# A nanobody against a helix-turn-helix domain protein

Target, a helix-turn-helix domain protein from Micrococcales (possibly one domain of it): MLTTVRELGAALRDARRASGLSQEALAERAGVSRPWLSRLETAANPGAELRKVLDVLTALGLAVKLGPSPKPAFDDDTDPFADMFGDQT

Starting nanobody, numbered sequentially rather than by an antibody scheme: QVQLVESGGGLVQPGGSLRLSCAASGSISSIAYMGWYRQAPGKQRELVAHILSNGNTIYADSVKGRFTISRDNAKNTVYLQMNSLKPEDTAVYYCNEKQLRERGGIITYNPEWDSWGQGTQVTVSS

Predicted complex (target, then binder):
Amino acid sequence: MLTTVRELGAALRDARRASGLSQEALAERAGVSRPWLSRLETAANPGAELRKVLDVLTALGLAVKLGPSPKPAFDDDTDPFADMFGDQT
Amino acid sequence: QVQLVESGGGLVQPGGSLRLSCAASGSISSIAYMGWYRQAPGKQRELVAHILSNGNTIYADSVKGRFTISRDNAKNTVYLQMNSLKPEDTAVYYCNEKQLRERGGIITYNPEWDSWGQGTQVTVSS
């Protein structure tokens, strides 16, 4: 995961498009403004409020599930790149 | 793969009611959105209703208050109850399943992953 905020924004846009909602309609259902939602979808607001993000997810029938962080480059315990990415969860 | 079979279409007078059914079989995703689209002759296919994985419903403005989408999870079947039908509701109605896919904890969607039924004709005519 190189850009978690960017991937979240793209995933939200994909789910919104699948639902058939416009940005305006989703924003209304989630209790956010359309400009705020547009910035979330394009990763232009990396400090977006967590409550609002969760409200958008709920309006799309999605939720957060916590899981182990995936390794970025290698699949063993001696990953030589572990320090380059820092804490990714 | 998901296969979708619609039923319940037909000819009805204005003000009448119909109930469409869409039975889904195959590898159905637990996070799929299911719904109904319609296409009248010479027009683009348009959304009628969706039901989301958590049960939330979405309706086109032109059908709000008249149409109701519902789902029977035990039968993997989605219904569209159409009341107060109007001549402008005349169209081929298609069941649709939109697959949300998870990759590394990230949801993605591509329209090419959609499943479509073959359509059922609804005709509202006096």
């Amino acid at each position: 995961m190189l850009t978690t905020v960017r991937e979240l924004g793209a995933a939200l846009r994909d789910a919104r498009r699948a639902s058939g909602l416009s940005q305006e309609a989703l924003a209304e259902r989630a209790g956010v403004s359309r400009p705020w939602l547009s910035r979330l979808e394009t990763a232009a607001n990396p400090g977006a409020e967590l409550r609002k993000v969760l409200d958008v997810l709920t309006a799309l029938g999605l939720a957060v599930k916590l899981g182990p962080s995936p390794k970025p480059a290698f699949d063993d315990d001696t990953d030589p790149f572990a320090d380059m990415f820092g804490d990714q969860t | 793969q998901v296969q979708l079979v619609e039923s319940g279409g037909g000819l009805v007078q204005p003000g009448g009611s119909l109930r469409l059914s869409c039975a889904a079989s195959g590898s159905i995703s637990s996070i799929a959105y299911m719904g109904w689209y319609r296409q009248a002759p010479g027009k683009q296919r348009e959304l009628v209703a969706h039901i989301l994985s958590n049960g939330n419903t979405i309706y086109a403005d032109s059908v709000k208050g008249r149409f109701t989408i519902s789902r029977d999870n035990a039968k993997n079947t989605v219904y569209l109850q159409m009341n107060s039908l109007k001549p402008e509701d005349t169209a081929v109605y298609y069941c649709n399943e939109k697959q949300l896919r998870e990759r590394g904890g990230i949801i993605t969607y591509n329209p090419e992953w959609d499943s479509w039924g073959q359509g059922t004709q609804v005709t509202v005519s006096s």

Nothing here was tested in the lab: all structures and effects on binding are computed predictions.

## The CDR loops

Step 1. What does S53Y, in CDR2, do to the starting design, the first reference?

Prediction: The variant scores below the reference. The binder's Ser53 hydrogen-bonds to the backbone of target Gly61, in a loop. The tyrosine variant cannot be placed reliably, but a large ring may be unable to reach the backbone from so close.

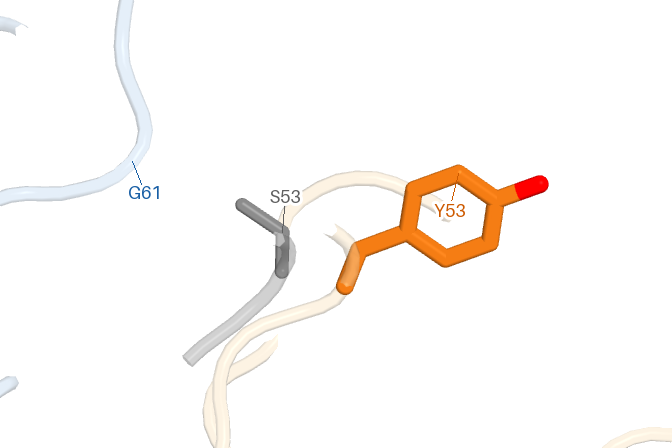
S53Y near target Gly61, with the old side chain gray, the new one orange and target residues blue. These views use one predicted model apiece and draw its polar contacts as dashes; the discussion ignores those that don't recur across predictions.

Step 2. How does Y33V + I106N + I107M fare?

Prediction: It is expected to be a weaker binder. In CDR1, Tyr33 rests against target Ala18 and Ser19 and hydrogen-bonds to the Leu60 backbone. In CDR3, Ile106 lies against target Met1 and Glu7, while Ile107 grazes Ala11. Valine cannot supply tyrosine's hydroxyl, though the new binding geometry is uncertain and any of these mutations could contribute.

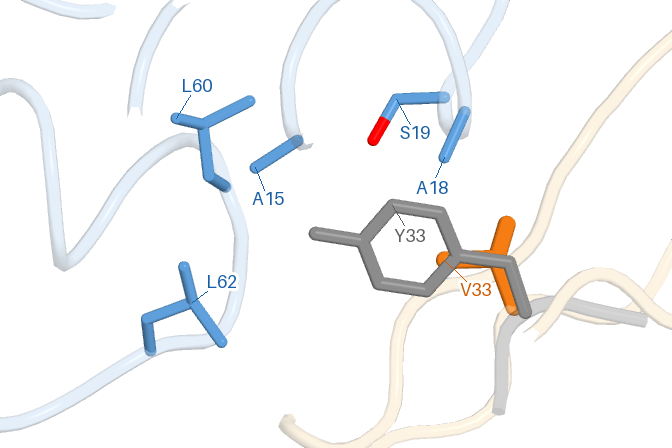
Y33V beside target Ala15, Ala18, Ser19, Leu60 and Leu62.

Step 3. What follows from I58L + L100W + Y109F?

Prediction: The predicted effect is negative. The binder's Ile58, in CDR2, covers target Ser19 and Leu21. In CDR3, Leu100 meets target Ala15, and Tyr109 lies on Asp14 and Ala18, its backbone hydrogen-bonding to Asp14. Phenylalanine could keep that bond, and without a dependable model of the complex the cause stays open.

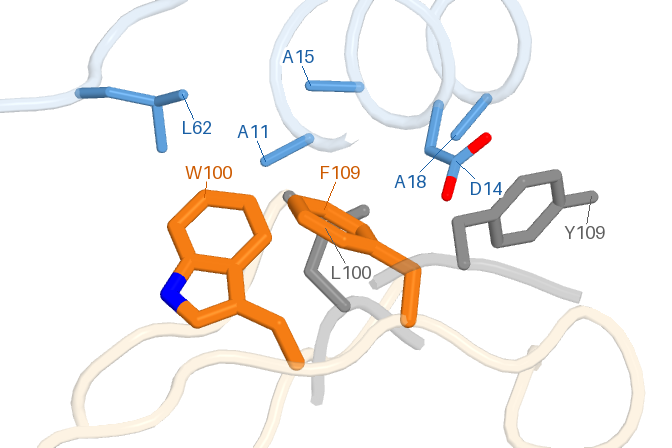
Y109F and L100W near target Ala11, Asp14, Ala15, Ala18 and Leu62.

Step 4. What happens with N54W, in CDR2?

Prediction: It scores about level with the reference, which stays in place. The binder's Asn54 hydrogen-bonds to the backbone of target Thr58 and leans on Gly61. Where tryptophan sits is unresolved, so the contacts do not explain why this much larger residue is tolerated.

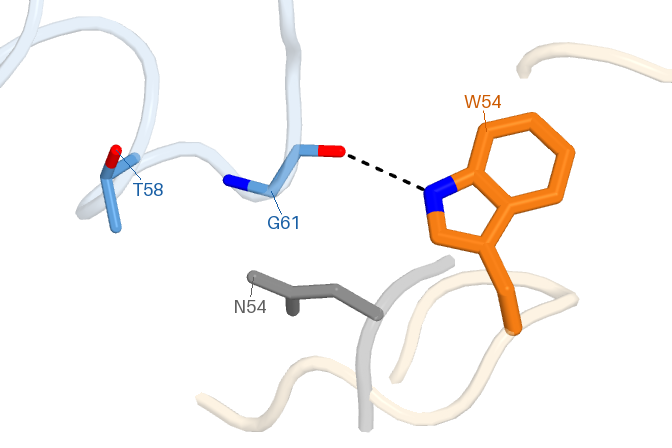
N54W beside target Thr58 and Gly61.

## Around the target's first helix

Step 5. What is the effect of H50N + G105W?

Prediction: The pair is expected to enhance affinity and becomes the reference. In CDR2, His50 touches target Ser19 and hydrogen-bonds to its backbone, whereas Asn50 bonds to the backbones of both Ala18 and Ser19. An amide suits the exposed backbone at a helix end. In CDR3, Gly105 has no steady contact, but Trp105 spreads over target Thr4, Glu7 and Leu8 and hydrogen-bonds to Glu7.

These gains appear to outweigh losing Leu100's contact with target Ala15 and Tyr109's bond to target Asp14. Neither mutation can take the credit alone.

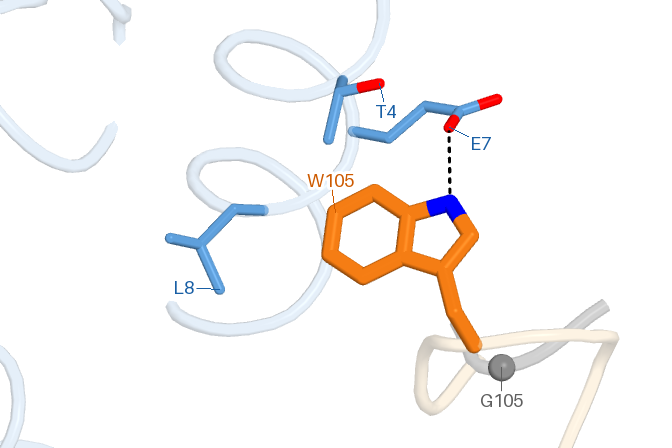
G105W with target Thr4, Glu7 and Leu8.

Step 6. How does Y33D change the design?

Prediction: It scores far below the reference. The binder loses the ring that lies on target Ala18 and Ser19 and the hydroxyl that reaches the Leu60 backbone. No trustworthy arrangement emerges, but aspartate is probably too short for either role and costly to bury.

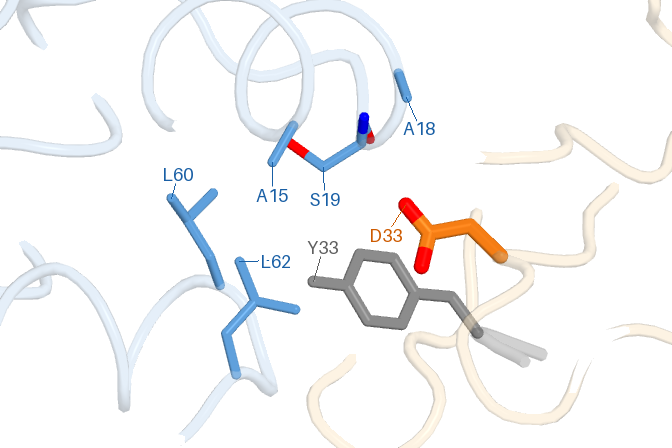
Y33D near target Ala15, Ala18, Ser19, Leu60 and Leu62.

Step 7. And Y33R + S53G?

Prediction: This combination is expected to reduce affinity. Arginine has length but lacks Tyr33's aromatic ring, and glycine removes the hydroxyl that Ser53 offers to the target's Gly61 backbone. Either loss could matter, and the variant's position on the target is uncertain.

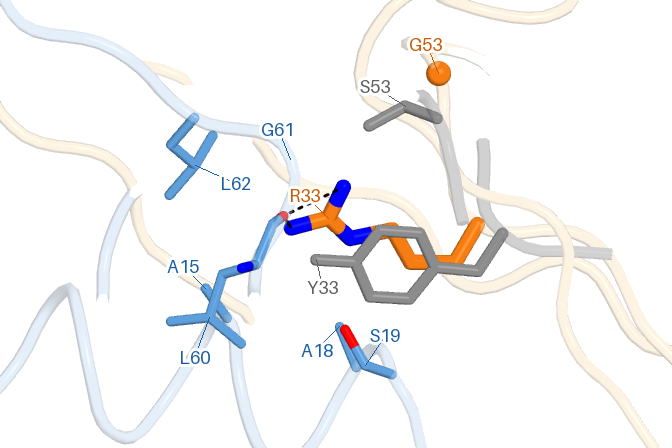
Y33R and S53G near target Ala18, Ser19, Leu60 and Gly61.

Step 8. What does Y33L + L52P do?

Prediction: The predicted effect is strongly negative. Leucine keeps position 33 hydrophobic but cannot make Tyr33's hydrogen bond. In CDR2, Leu52 nestles against target Ser19 and Leu60, and proline may both shrink that contact and distort the loop. Both explanations are inferences, as the complex is not reliably modelled.

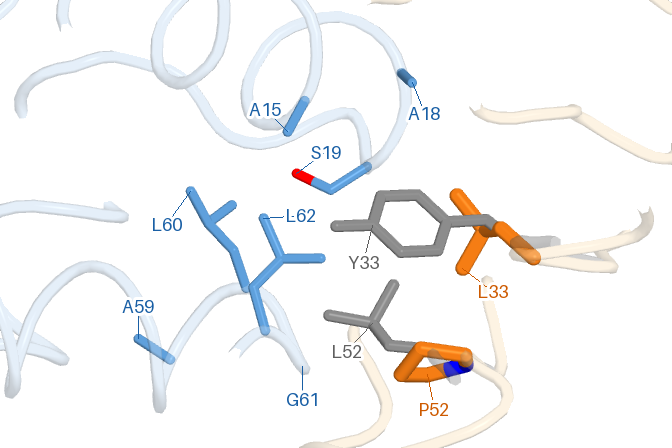
Y33L and L52P, overlaid on the earlier design's pose, near target Ala18, Ser19, Leu60 and Gly61.

## CDR3 and the base of CDR2

Step 9. How does I106Y compare with the reference?

Prediction: The variant is expected to be a weaker binder. Isoleucine and tyrosine at this CDR3 position both only brush target Glu7, so the ring adds little. Meanwhile the neighbouring Trp105 loses its hydrogen bond to Glu7, which suggests that the extra bulk disturbs it.

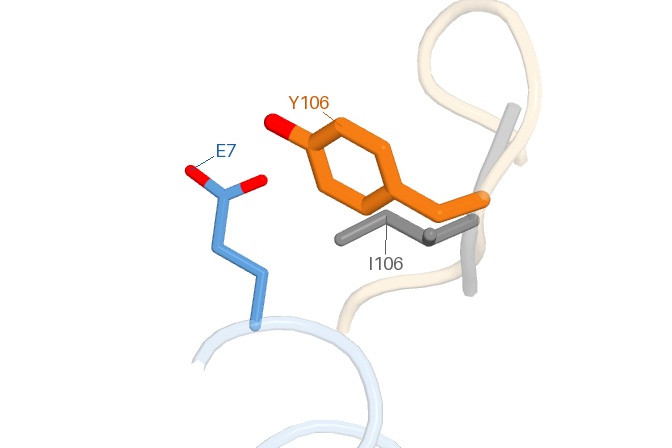
I106Y beside target Glu7.

Step 10. What comes of N50H + W105G + I107V?

Prediction: It scores below the reference. His50 keeps a bond to the target's Ser19 backbone but not to Ala18. Gly105 trades tryptophan's contacts with target Thr4, Glu7 and Leu8 for a backbone bond to Leu2. Val107, like isoleucine, only skims the target, and Tyr109 regains its bond to target Asp14. The result agrees with step 5 but does not separate positions 50 and 105.

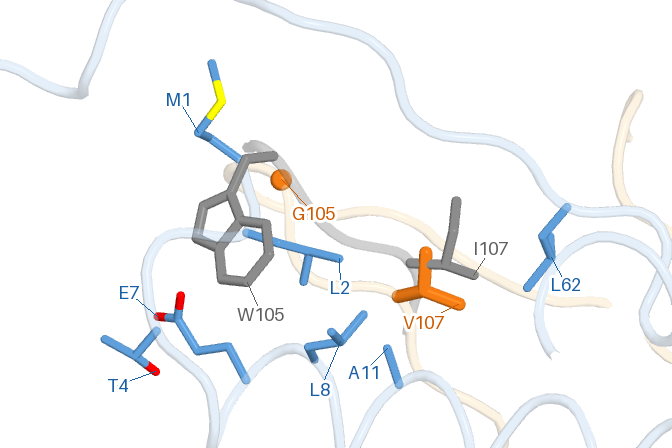
W105G and I107V near target Leu2, Thr4, Glu7, Leu8 and Ala11.

Step 11. What about S53A + N56L + W105G?

Prediction: These mutations are expected to reduce affinity. They remove the CDR2 side chains that hydrogen-bond to the target backbone at Gly61 (Ser53) and Thr58 (Asn56), along with the ring covering target Thr4, Glu7 and Leu8. The new arrangement is uncertain, and the loss cannot be assigned to one position.

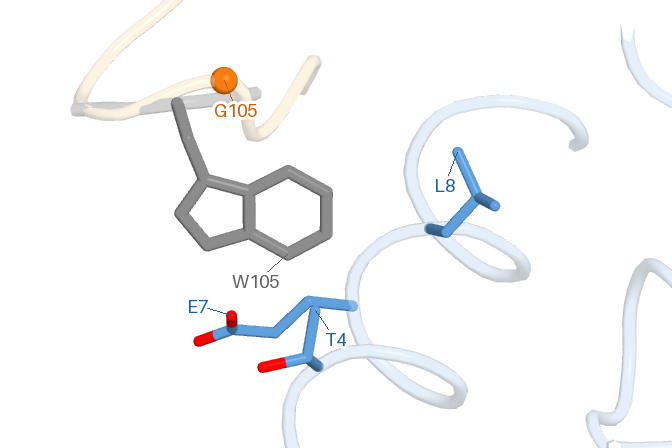
W105G, overlaid on the earlier design's pose, with target Thr4, Glu7 and Leu8.

Step 12. What does N50V do on its own?

Prediction: The predicted effect is negative. Valine's side chain cannot make Asn50's hydrogen bonds to target Ala18 and Ser19, and it scarcely reaches Ser19. Framework Leu47 also leaves target Gly20. Although Tyr109 recovers its bond to target Asp14, position 50 appears to need a polar group.

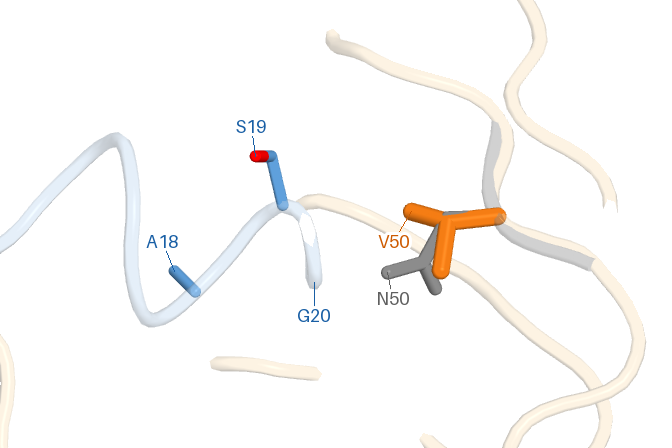
N50V near target Ala18, Ser19 and Gly20.

Step 13. How does I107A fare?

Prediction: It scores above the reference and replaces it. The binder's Ile107 makes only glancing contact with target Ala11 and Leu62, and alanine keeps the touch on Ala11. The binder's Leu100 now settles against target Leu62, so trimming this side chain may let CDR3 fit more closely.

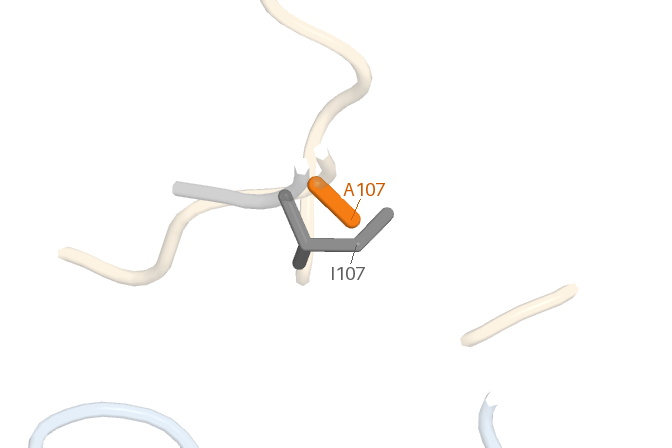
I107A, with the old binder overlaid on the new pose and no target residue close enough to draw.

Step 14. What is the effect of N110D, in CDR3?

Prediction: Affinity is expected to stay about the same, and the reference is kept. Neither asparagine nor aspartate holds a steady contact with the target, which fits the indifference to added charge.

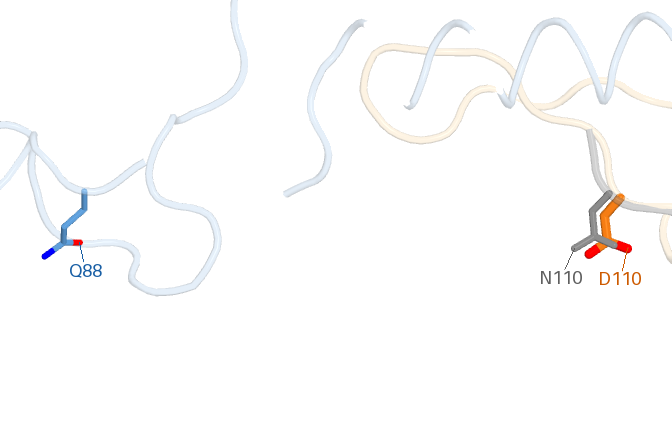
N110D with target Gln88.

## Across the binding face

Step 15. What follows from A32I + N56Y + E102D?

Prediction: This variant is expected to be a stronger binder and becomes the reference. In CDR1, Ile32 reaches target Leu62, where alanine had no steady contact. Tyr56 lies against target Ala59, replacing Asn56's hydrogen bonds to the Thr58 and Ala59 backbones. In CDR3, the shorter Asp102 loses Glu102's salt bridge to target Lys65.

The binder's Leu47, Leu52 and Leu100 also lose contact with target Gly20, Ser19 and Leu62, respectively. The new hydrophobic packing may outweigh these losses, though no mutation is tested separately.

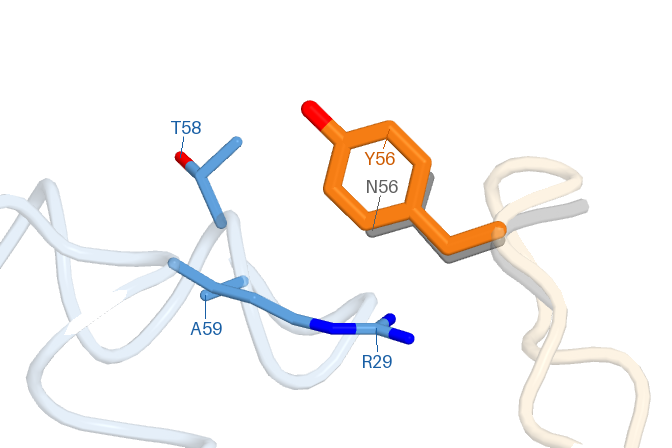
N56Y near target Arg29, Thr58 and Ala59.

Step 16. How does N54T + T57D + I58E, all in CDR2, compare?

Prediction: It is expected to reduce affinity sharply. In the reference, Asn54 bonds to the target's Thr58 backbone, the Thr57 backbone bonds to target Arg29, and Ile58 covers target Ser19 and Leu21. Placing a charged glutamate against Leu21 is a plausible cost, but the mutations come together and the model gives no firm placement.

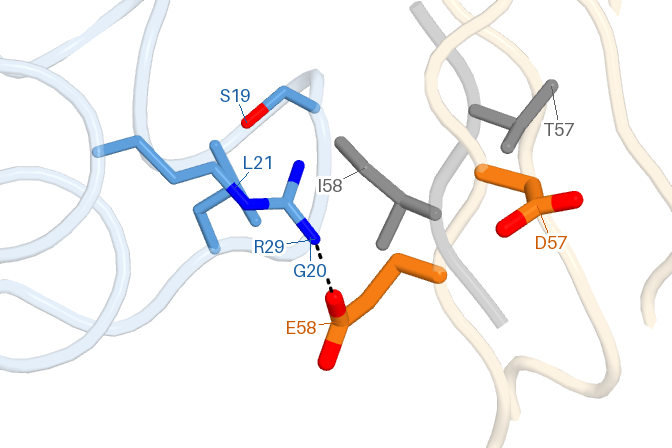
I58E and T57D near target Ser19, Gly20, Leu21 and Arg29.

Step 17. What does Q99R + W105G + T108I do in CDR3?

Prediction: The variant scores far below the reference. Trp105 covers target Thr4, Glu7, Leu8 and Pro70 and bonds to Glu7, while glycine holds no steady contact. Position 99 stays off the target, and Ile108 loses threonine's light touch on target Ala11. Ile106 shifts from target Leu8 to Glu7, and Ile32 leaves target Leu62. Losing the tryptophan is the likeliest cause, though it is not isolated.

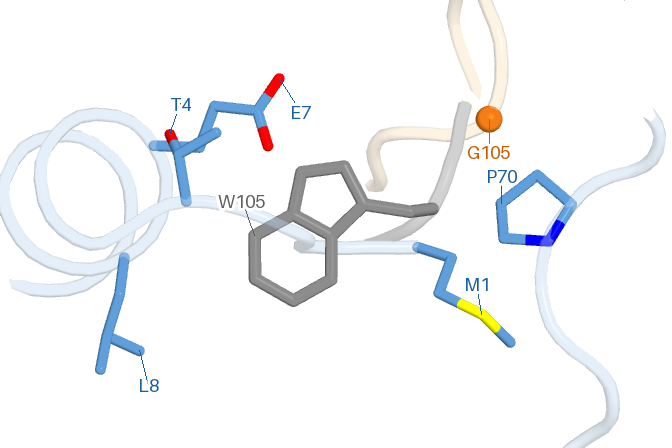
W105G near target Met1, Thr4, Glu7, Leu8 and Pro70.

## What this target wants from a binder

The best design is the reference from step 15, carrying A32I + H50N + N56Y + E102D + G105W + I107A. It is expected to be a far stronger binder than the start, and its interface is modelled with moderate confidence.

Its sequence: QVQLVESGGGLVQPGGSLRLSCAASGSISSIIYMGWYRQAPGKQRELVANILSNGYTIYADSVKGRFTISRDNAKNTVYLQMNSLKPEDTAVYYCNEKQLRDRGWIATYNPEWDSWGQGTQVTVSS

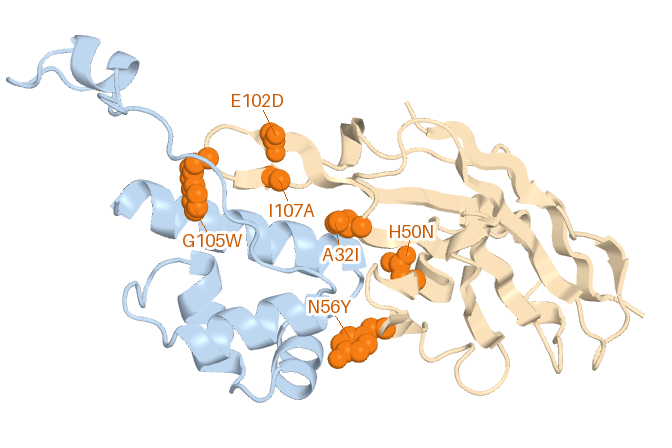
The whole final complex, with the target pale blue, the binder pale orange and side chains that differ from the start as orange spheres.

The predictions favor polar side chains that reach the target's exposed backbone: Tyr33 to Ala15 and Leu60, Asn50 to Ala18 and Ser19, and Ser53 to Gly61. Single substitutions support each of these binder positions. The binder's Asn54 bonds to target Thr58 but appears more tolerant of change.

Around those bonds, the predictions favor aromatic and hydrophobic packing, although this evidence comes mostly from combined mutations. Trp105 covers target Thr4, Glu7, Leu8 and Pro70, with Ile106 also on Leu8. Ile32 meets target Leu62, Leu52 meets Leu60, Tyr56 meets Ala59, and Ile58 covers Ser19 and Leu21. Tyr109 lies on target Asp14 and Ala18. At binder position 107, alanine is preferred to isoleucine.

The changes to avoid, on these predictions, are replacing Tyr33, putting valine at 50, or putting tyrosine at 53 or 106. Combinations that remove Trp105, place proline at 52 or make 57 and 58 acidic are also disfavored.